# Mutating a nanobody against RNA polymerase subunit epsilon

Our target was the DNA-directed RNA polymerase subunit epsilon from Lactobacillaceae.

Target sequence: MIYKVLYQPNPQENPKRESTKSLYLNANTEAEVRDLIRDNTSYTVEYIQPLAGKHLEFEQKEPGFKITEFK

Starting nanobody, numbered sequentially along its chain: QVQLVESGGGMVQPGGSLRLSCAASGFTISDHPMAWVRRAPGKGPEWVSTIIGERSLAYYADSVKGRFTISRDNAKNTLYLQMNSLKPEDTALYYCARDDHFSPYDPLEGFSYWGQGTQVTVSS

Co-folded model of the target and the binder:
């Protein structure tokens, strides 16, 4: 399942709308998404959203859509 | 089907207060970033405020910080904008929107659904 994650990339700065980023992950559960972010980044997660149906299609059409993969 | 219906606009004197409401149907508002956007007469749209996630993290345009408060009531599926210390420059048509993309580059980009708007007029 594809999850959208809204996050702050720098935990040392005050959150702002313009500094909030999104990434997309393929995972089985929200817990797995949180583990992947915790284990691979220093990002502060603001929101995790499962994408399906029309919303997923909408996001896939936006410039720069890609699935993030961690190694 | 997704619908957003704004209400609570009106005429108010400078320094006054209004509370706008946005009733959502066809989706759960806590599942999506939600925004208020305004359009003043003869001007383009201006992002006002955004609320995100279960923690109700809120962001504001500099022009409204300290005066406006975005909130929601998840049981009523309703978004609110409390506007205090209103100024003539706050006169605008206020829209509620669902922000499906959440663009980092343009806070007005990526809204998949909009309401019809509610008019706020601040004048002596």
């Amino acid at each position: 399942m594809i999850y959208k994650v809204l996050y702050q990339p720098n935990p040392q700065e005050n959150p702002k709308r313009e500094s909030t980023k999104s990434l997309y992950l393929n995972a089985n559960t929200e817990a797995e998404v949180r583990d992947l972010i915790r284990d691979n980044t220093s990002y502060t997660v603001e929101y995790i959203q499962p994408l399906a149906g029309k919303h997923l299609e909408f996001e896939q059409k936006e410039p720069g859509f890609k699935i993030t993969e961690f190694k | 089907q997704v619908q957003l219906v704004e209400s609570g606009g009106g005429m108010v004197q400078p320094g006054g207060s209004l509370r706008l409401s946005c009733a959502a149907s066809g989706f759960t508002i806590s599942d999506h970033p939600m925004a208020w956007v305004r359009r003043a007469p003869g001007k383009g749209p201006e992002w006002v405020s955004t609320i995100i996630g279960e923690r109700s993290l809120a962001y504001y345009a500099d022009s409204v910080k300290g005066r406006f408060t975005i909130s929601r009531d998840n049981a009523k599926n309703t978004l609110y904008l409390q506007m205090n210390s209103l100024k003539p420059e706050d006169t605008a048509l206020y829209y509620c929107a669902r922000d499906d993309h959440f663009s980092p580059y343009d806070p007005l980009e990526g809204f998949s659904y909009w309401g019809q708007g509610t008019q706020v007029t601040v004048s002596s």

All the structures and binding effects here were computed, and it would take experiments to confirm them.

## 1. Pro104Arg

We began in the binder's CDR3 with Pro104Arg, which was predicted to be deleterious. The proline had only brushed target Arg17, Glu18, Thr20 and Lys21. Arginine offered more reach, a positive charge and a freer backbone, but the mutant could not be placed reliably on the target, so we had no new contacts to interpret. The starting sequence remained the working design.

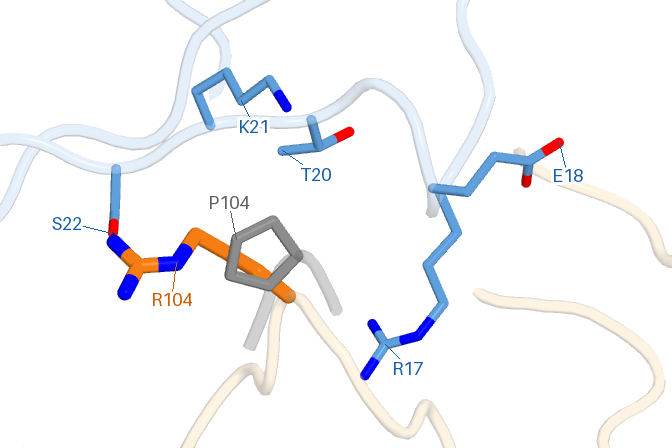
Pro104Arg beside target Arg17, Glu18, Thr20 and Lys21, with the old side chain in gray, the new one in orange and the target's residues in blue. Dashes in these pictures mark polar contacts in a single prediction; the text counts only contacts that most of the models share.

## 2. Ser103Pro

Next door, Ser103Pro was inferior by the score and was dropped. The serine had used its backbone to hydrogen-bond with target Arg17, and with proline the binding mode became uncertain. Remember that proline restricts the backbone and has no amide hydrogen, so it may have spoiled the geometry that bond needed.

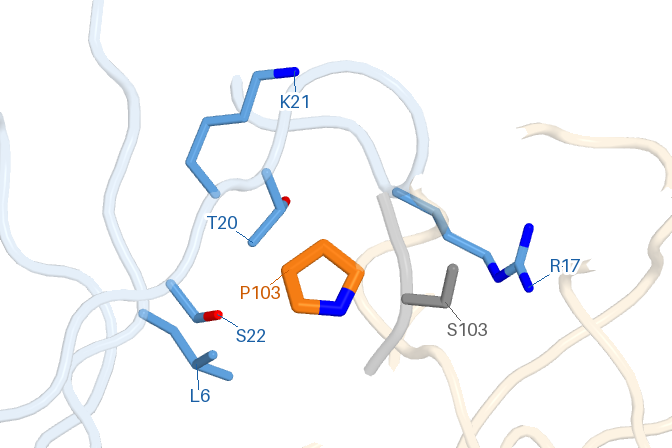
Ser103Pro with target Leu6, Arg17, Thr20, Lys21 and Ser22.

## 3. Pro33Val+Pro104Arg+Glu109Tyr

The combination Pro33Val+Pro104Arg+Glu109Tyr was predicted to be strongly beneficial, and it became the working design. Let's take its parts in turn. In CDR1, Pro33 had grazed target Leu6 and Tyr47, whereas valine packed against Tyr47. In CDR3, Arg104 now lay along target Glu18, Thr20 and Lys21 and hydrogen-bonded to the Glu18 backbone. Binder Glu109 had held a negative charge close to target Glu62; tyrosine replaced that pairing with a hydrogen bond and also rested on target Phe58.

Around them, the backbone bond to target Gln49 passed from binder Asp31 to Asp100. Binder His32 lost its bonds to target Tyr47 and Gln49, while binder His101 gained packing against target His55 and Phe58.

Relief of charge repulsion is a plausible contributor, but this mutant could not apportion the credit. Notice that Pro104Arg had been unfavorable alone, so its effect may have depended on its partners.

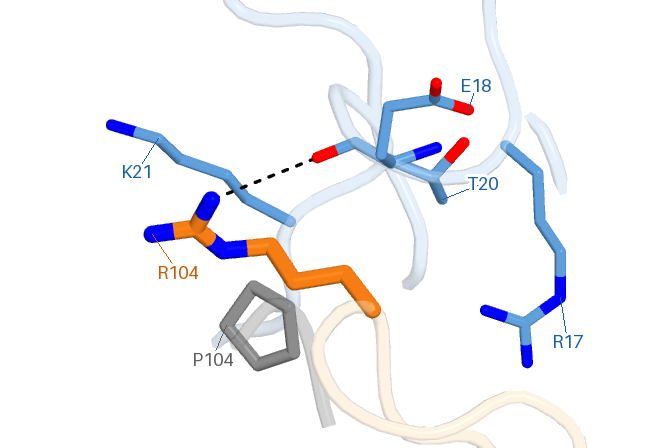
The Pro104Arg part of the triple mutant, with target Arg17, Glu18, Thr20 and Lys21.

## 4. Ile52Leu

By the score, Ile52Leu in CDR2 was inferior, so isoleucine stayed. Both isomers packed against target Leu6, Glu46 and Tyr47. The differences lay elsewhere: among other changes, binder Asp31 and His32 regained backbone bonds to target Gln49 and Tyr47, while binder Asp100 and Phe102 lost theirs to target Gln49 and Lys4. Moving the side chain's branch point may have altered how the neighboring loops sat.

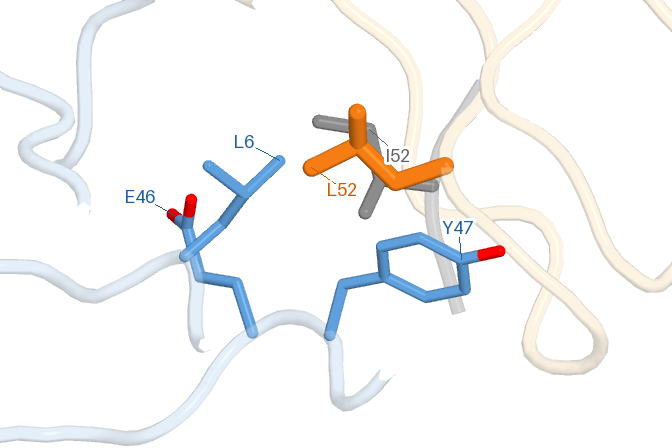
Ile52Leu against target Leu6, Glu46 and Tyr47.

## 5. Tyr59Glu

Also in CDR2, Tyr59Glu was predicted to be highly deleterious. The tyrosine had hydrogen-bonded to target Gln8, Thr20 and Glu46 and lain against Pro15, Lys16 and Arg17. No dependable complex emerged with glutamate, which probably gave up nonpolar packing while bringing a negative charge toward target Glu46.

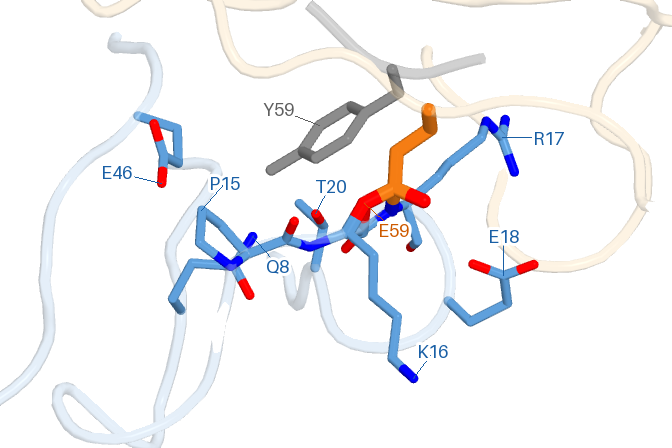
Tyr59Glu among target Gln8, Pro15, Lys16, Arg17, Thr20 and Glu46.

## 6. Phe102Arg

Back in CDR3, Phe102Arg was far inferior by the score. The phenylalanine had nestled against target Leu6, Arg17 and Thr20, with its backbone bonded to Lys4. The mutant had no convincing placement. A likely reason is that arginine removed the hydrophobic ring and put a positive charge near target Lys4 and Arg17.

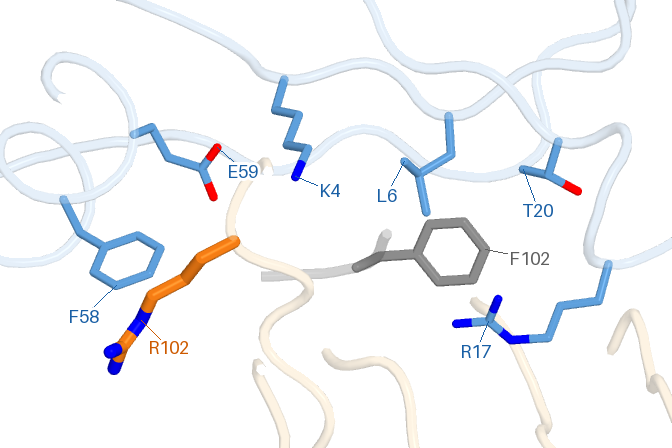
Phe102Arg laid onto the working design's pose, near target Lys4, Leu6, Arg17 and Thr20.

## 7. Asp31Val+His101Gln+Phe102Trp

Together, Asp31Val+His101Gln+Phe102Trp were predicted to be severely deleterious, and none was kept. In CDR1, Asp31 had made a backbone bond to target Tyr47. In CDR3, His101 had packed against the target's helical His55 and Phe58 and hydrogen-bonded to Glu59, with binder Phe102 seated next door on target Leu6, Arg17 and Thr20. The new complex was too uncertain to read. Tryptophan may have been too bulky, but any of the mutations could have been responsible.

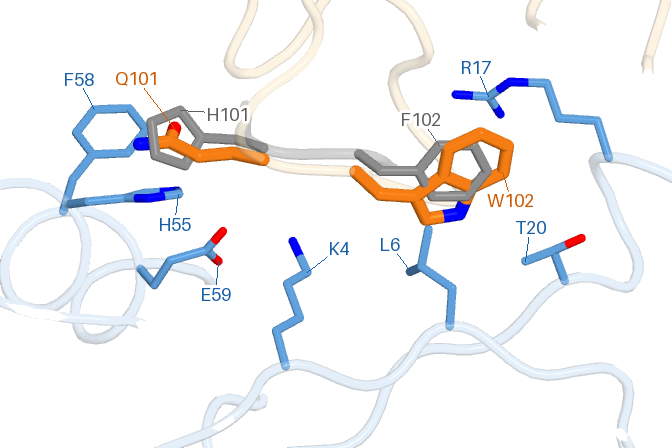
Phe102Trp and His101Gln with target Lys4, Leu6, Arg17, His55, Phe58 and Glu59.

## 8. Asp100Asn

The CDR3 mutant Asp100Asn came out much inferior by the score. Aspartate had packed against and hydrogen-bonded to target His55, while its backbone bonded to target Gln49. Asparagine is nearly the same size, yet it left the binding mode unresolved. That suggests the negative charge, or the carboxylate's way of accepting hydrogen bonds, mattered here.

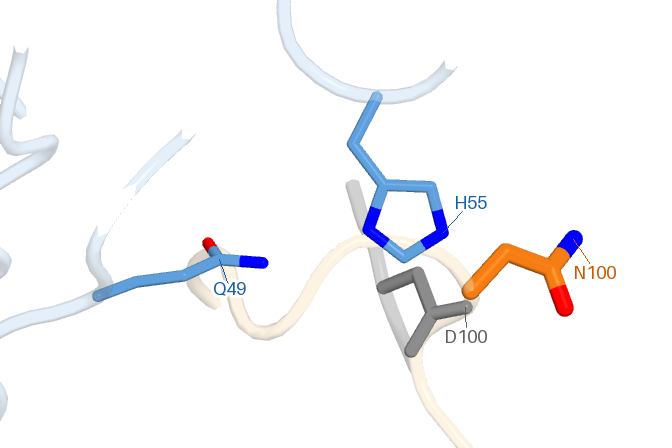
Asp100Asn superimposed on the working design's pose, beside target Gln49 and His55.

## 9. Phe111Leu

Near the end of CDR3, Phe111Leu was predicted to be beneficial and joined the working design. Neither side chain made lasting contact with the target, and the only gain was packing between binder His101 and target Glu59. The contacts don't really explain this one, although a smaller residue might have let the loop settle differently.

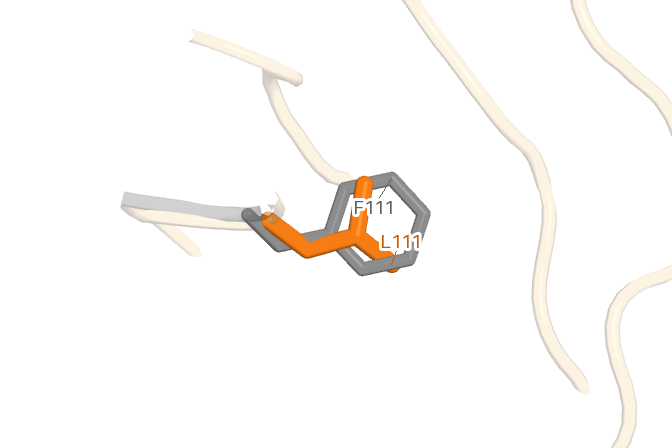
Phe111Leu, with no target residue close enough to be drawn.

## 10. Pro107Gln

A large deleterious effect was predicted for Pro107Gln, also in CDR3. Glutamine still packed against target Arg17, as proline had. However, binder Asp100 lost its backbone bond to target Gln49 and binder Arg104 came away from target Thr20, although binder His32 gained a backbone bond to target Tyr47. The proline, which stayed, may have been holding the loop in shape.

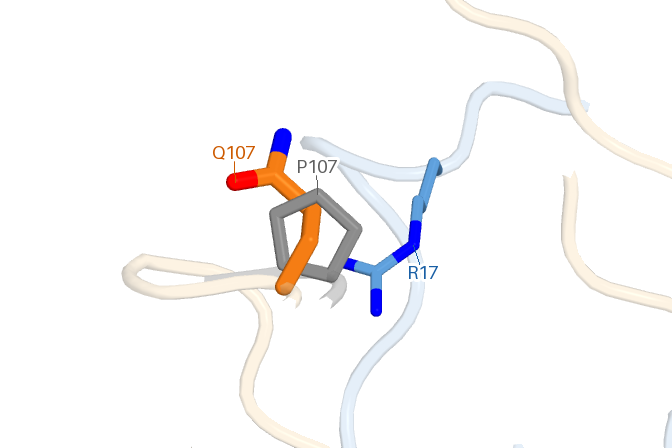
Pro107Gln next to target Arg17.

## 11. Thr50Trp

In CDR2, Thr50Trp was greatly inferior by the score. Threonine had made only glancing contact with target Arg17, and you might read that as space to fill. But the tryptophan mutant found no reliable fit, perhaps because its large ring crowded the place where that arginine sat.

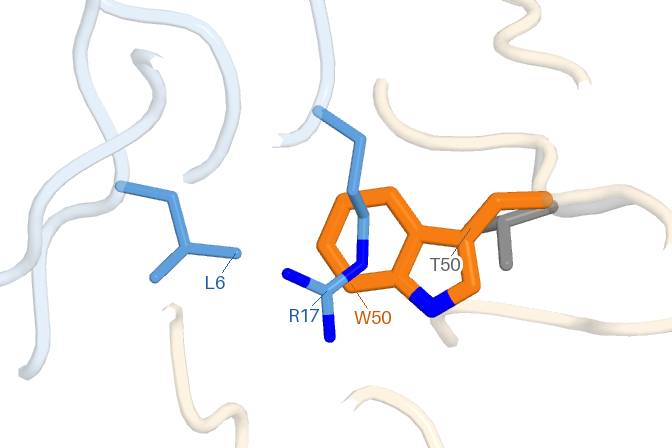
Thr50Trp near target Leu6 and Arg17.

## 12. Phe102Asp

Phe102Asp, in CDR3, was predicted to be strongly deleterious. Where the ring had covered target Leu6, Arg17 and Thr20, a short carboxylate gave no trustworthy complex. Both charges had now fared poorly here, despite the basic target residues nearby, which points toward lost hydrophobic packing as the shared problem.

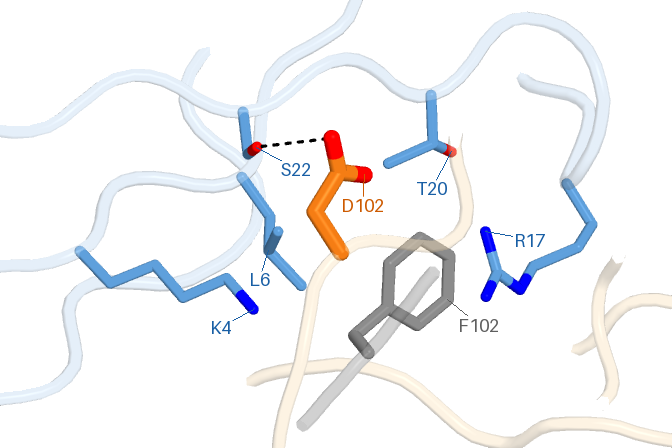
Phe102Asp with target Lys4, Leu6, Arg17, Thr20 and Ser22.

## 13. Phe102Leu

At the same position, Phe102Leu was far inferior by the score. Leucine kept the hydrophobic character, but the nanobody's placement was again in doubt. So the patch formed by target Leu6, Arg17 and Thr20 seemed to need something more specific, probably the size and flat face of phenylalanine.

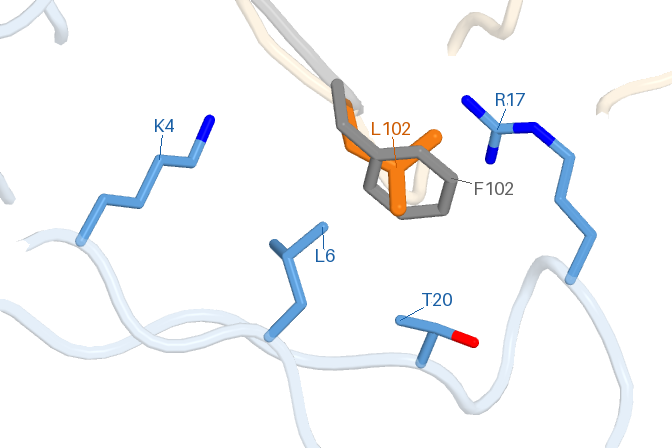
Phe102Leu beside target Lys4, Leu6, Arg17 and Thr20.

## 14. Tyr109Leu

Further along CDR3, Tyr109Leu was predicted to be highly deleterious. Tyrosine had packed against target Phe58 and Glu62 and hydrogen-bonded to the latter; leucine merely skimmed Glu62. A salt bridge appeared between binder Asp99 and target Arg17 but did not compensate. Since leucine is also uncharged, the tyrosine apparently did more than remove the original repulsion.

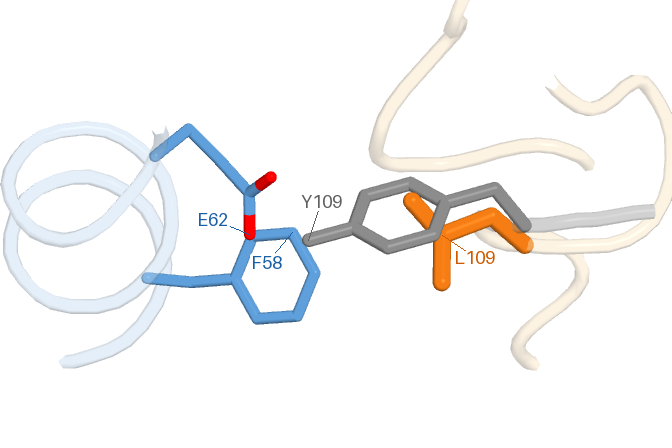
Tyr109Leu facing target Phe58 and Glu62.

## 15. Arg104Pro

The reversion Arg104Pro was inferior by the score. Proline kept some packing on target Glu18 but lost the bond to its backbone and the packing along target Thr20 and Lys21. Removing a positive charge near Lys21 did not make up for that, nor did a new contact between binder Leu57 and target Pro15. Compare this with our first mutant: the predictions preferred proline in the starting nanobody, but arginine once Val33, Tyr109 and Leu111 were present.

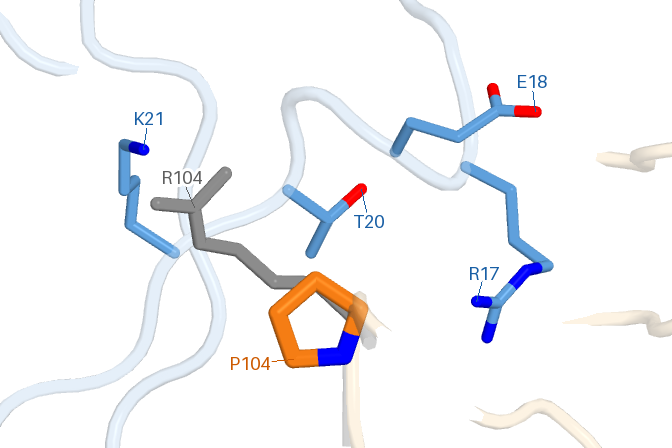
Arg104Pro alongside target Arg17, Glu18, Thr20 and Lys21.

## 16. Arg104Leu

For Arg104Leu, the predicted effect was severely deleterious, and arginine stayed. The mutant had no well-defined position on the target. Leucine's side chain could not supply a hydrogen bond to the backbone of target Glu18, and it also lacked proline's rigidity, which may be why it cost more than the reversion.

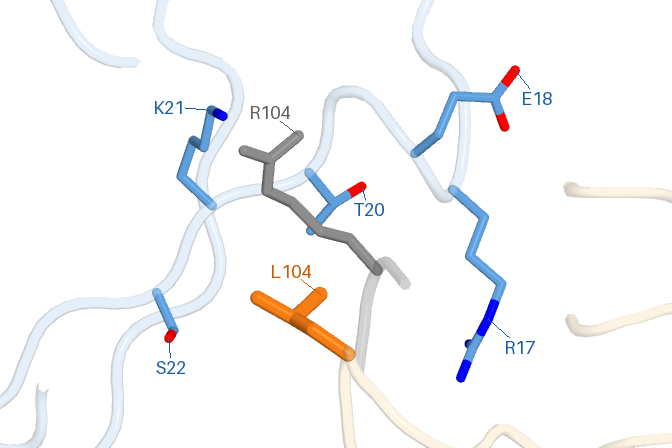
Arg104Leu near target Arg17, Glu18, Thr20, Lys21 and Ser22.

## 17. Tyr59Leu

Tyr59Leu, in CDR2, was superior by the score and was carried into the working design. Leucine gave up the hydrogen bonds to target Gln8, Thr20 and Glu46, and the contact with Pro15, but kept the packing on Lys16 and Arg17. Meanwhile, target Arg17 gained a hydrogen bond from binder Thr50 and packing from binder Arg104, and binder Leu57 took up target Pro15.

So tyrosine's hydrogen bonds appeared dispensable. Set beside the glutamate result, this suggests that nonpolar packing mattered most, and that a smaller hydrophobic residue let its neighbors close in.

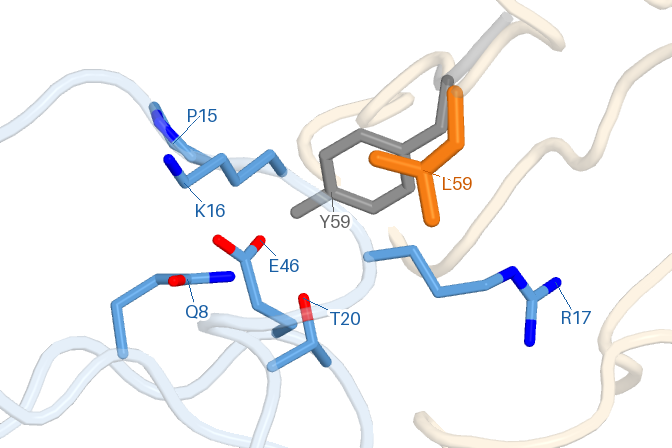
Tyr59Leu among target Gln8, Pro15, Lys16, Arg17, Thr20 and Glu46.

## 18. Leu57Ile+Phe102Asn+Ser103Phe

Spanning CDR2 and CDR3, Leu57Ile+Phe102Asn+Ser103Phe was predicted to be strongly deleterious. Binder Leu57 had rested on target Pro15 and Glu46, while binder Phe102 and Ser103 had both engaged target Arg17. No credible arrangement emerged for the mutant. Losing the ring at 102 would fit the earlier results, though we can't separate it from the other mutations.

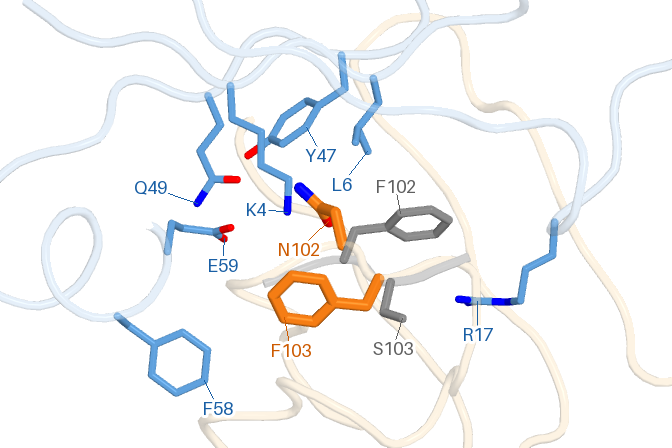
Phe102Asn and Ser103Phe laid onto the working design's pose, with target Lys4, Leu6, Arg17, Tyr47 and Phe58.

## 19. Gly53Ile

By the score, Gly53Ile in CDR2 was much inferior, and glycine was retained. It had lightly touched target Glu46 and Tyr47, and isoleucine only grazed Tyr47. The nanobody shifted on the target, and binder Arg104 lost its packing against target Glu18 and Thr20. Bulk or backbone strain in one loop may therefore have unseated another.

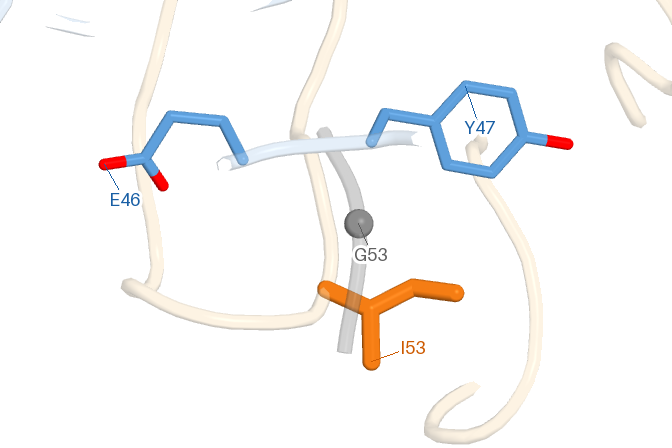
Gly53Ile beside target Glu46 and Tyr47.

## What this target wants from a binder

The best design came from mutant 17 and carried Pro33Val+Tyr59Leu+Pro104Arg+Glu109Tyr+Phe111Leu. It was far superior to the start by the score, and its interface was predicted with confidence.

Final sequence: QVQLVESGGGMVQPGGSLRLSCAASGFTISDHVMAWVRRAPGKGPEWVSTIIGERSLALYADSVKGRFTISRDNAKNTLYLQMNSLKPEDTALYYCARDDHFSRYDPLYGLSYWGQGTQVTVSS

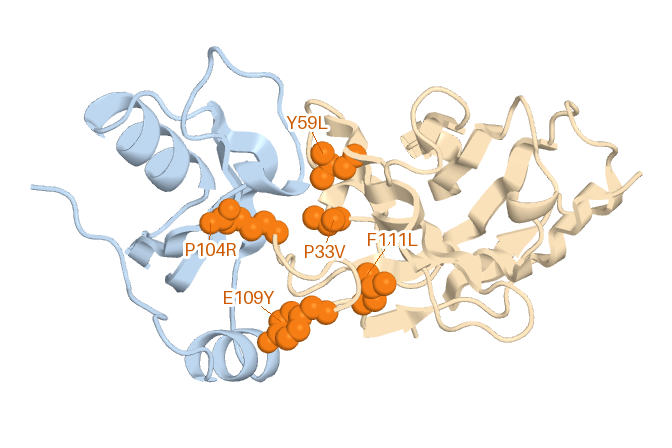
The final complex, with the target in pale blue, the binder in pale orange and the side chains that differ from the start as orange spheres.

So what did the predictions favor? First, they favored a snug enclosure for target Arg17, built from binder Trp47, Thr50, Leu59, Phe102, Ser103, Arg104 and Pro107. That meant phenylalanine at 102, also covering target Leu6 and Thr20, a medium-sized hydrophobic residue at 59 and a small one at 50. Arginine at 104, reaching the backbone of target Glu18, was preferred only in the company of other mutations.

Second, along the target's His55 to Glu62 stretch, they favored aspartate at binder position 100 and tyrosine at 109, with His101 adding packing and a hydrogen bond. Third, the best design covered the target strand at Glu46 and Tyr47 with the binder's aliphatic Val33, Ile52 and Leu57, and paired binder Glu54 with target Arg34. Away from the contacts, leucine was preferred to phenylalanine at binder position 111.

On the binder, the predictions argued against replacing Phe102, adding bulk at 50 or 53, neutralizing Asp100, and placing an acid at 59 or, less certainly, at 109. They also disfavored adding proline at 103 or removing it at 107, which suggests that the shape of CDR3 needs as much care as its side chains.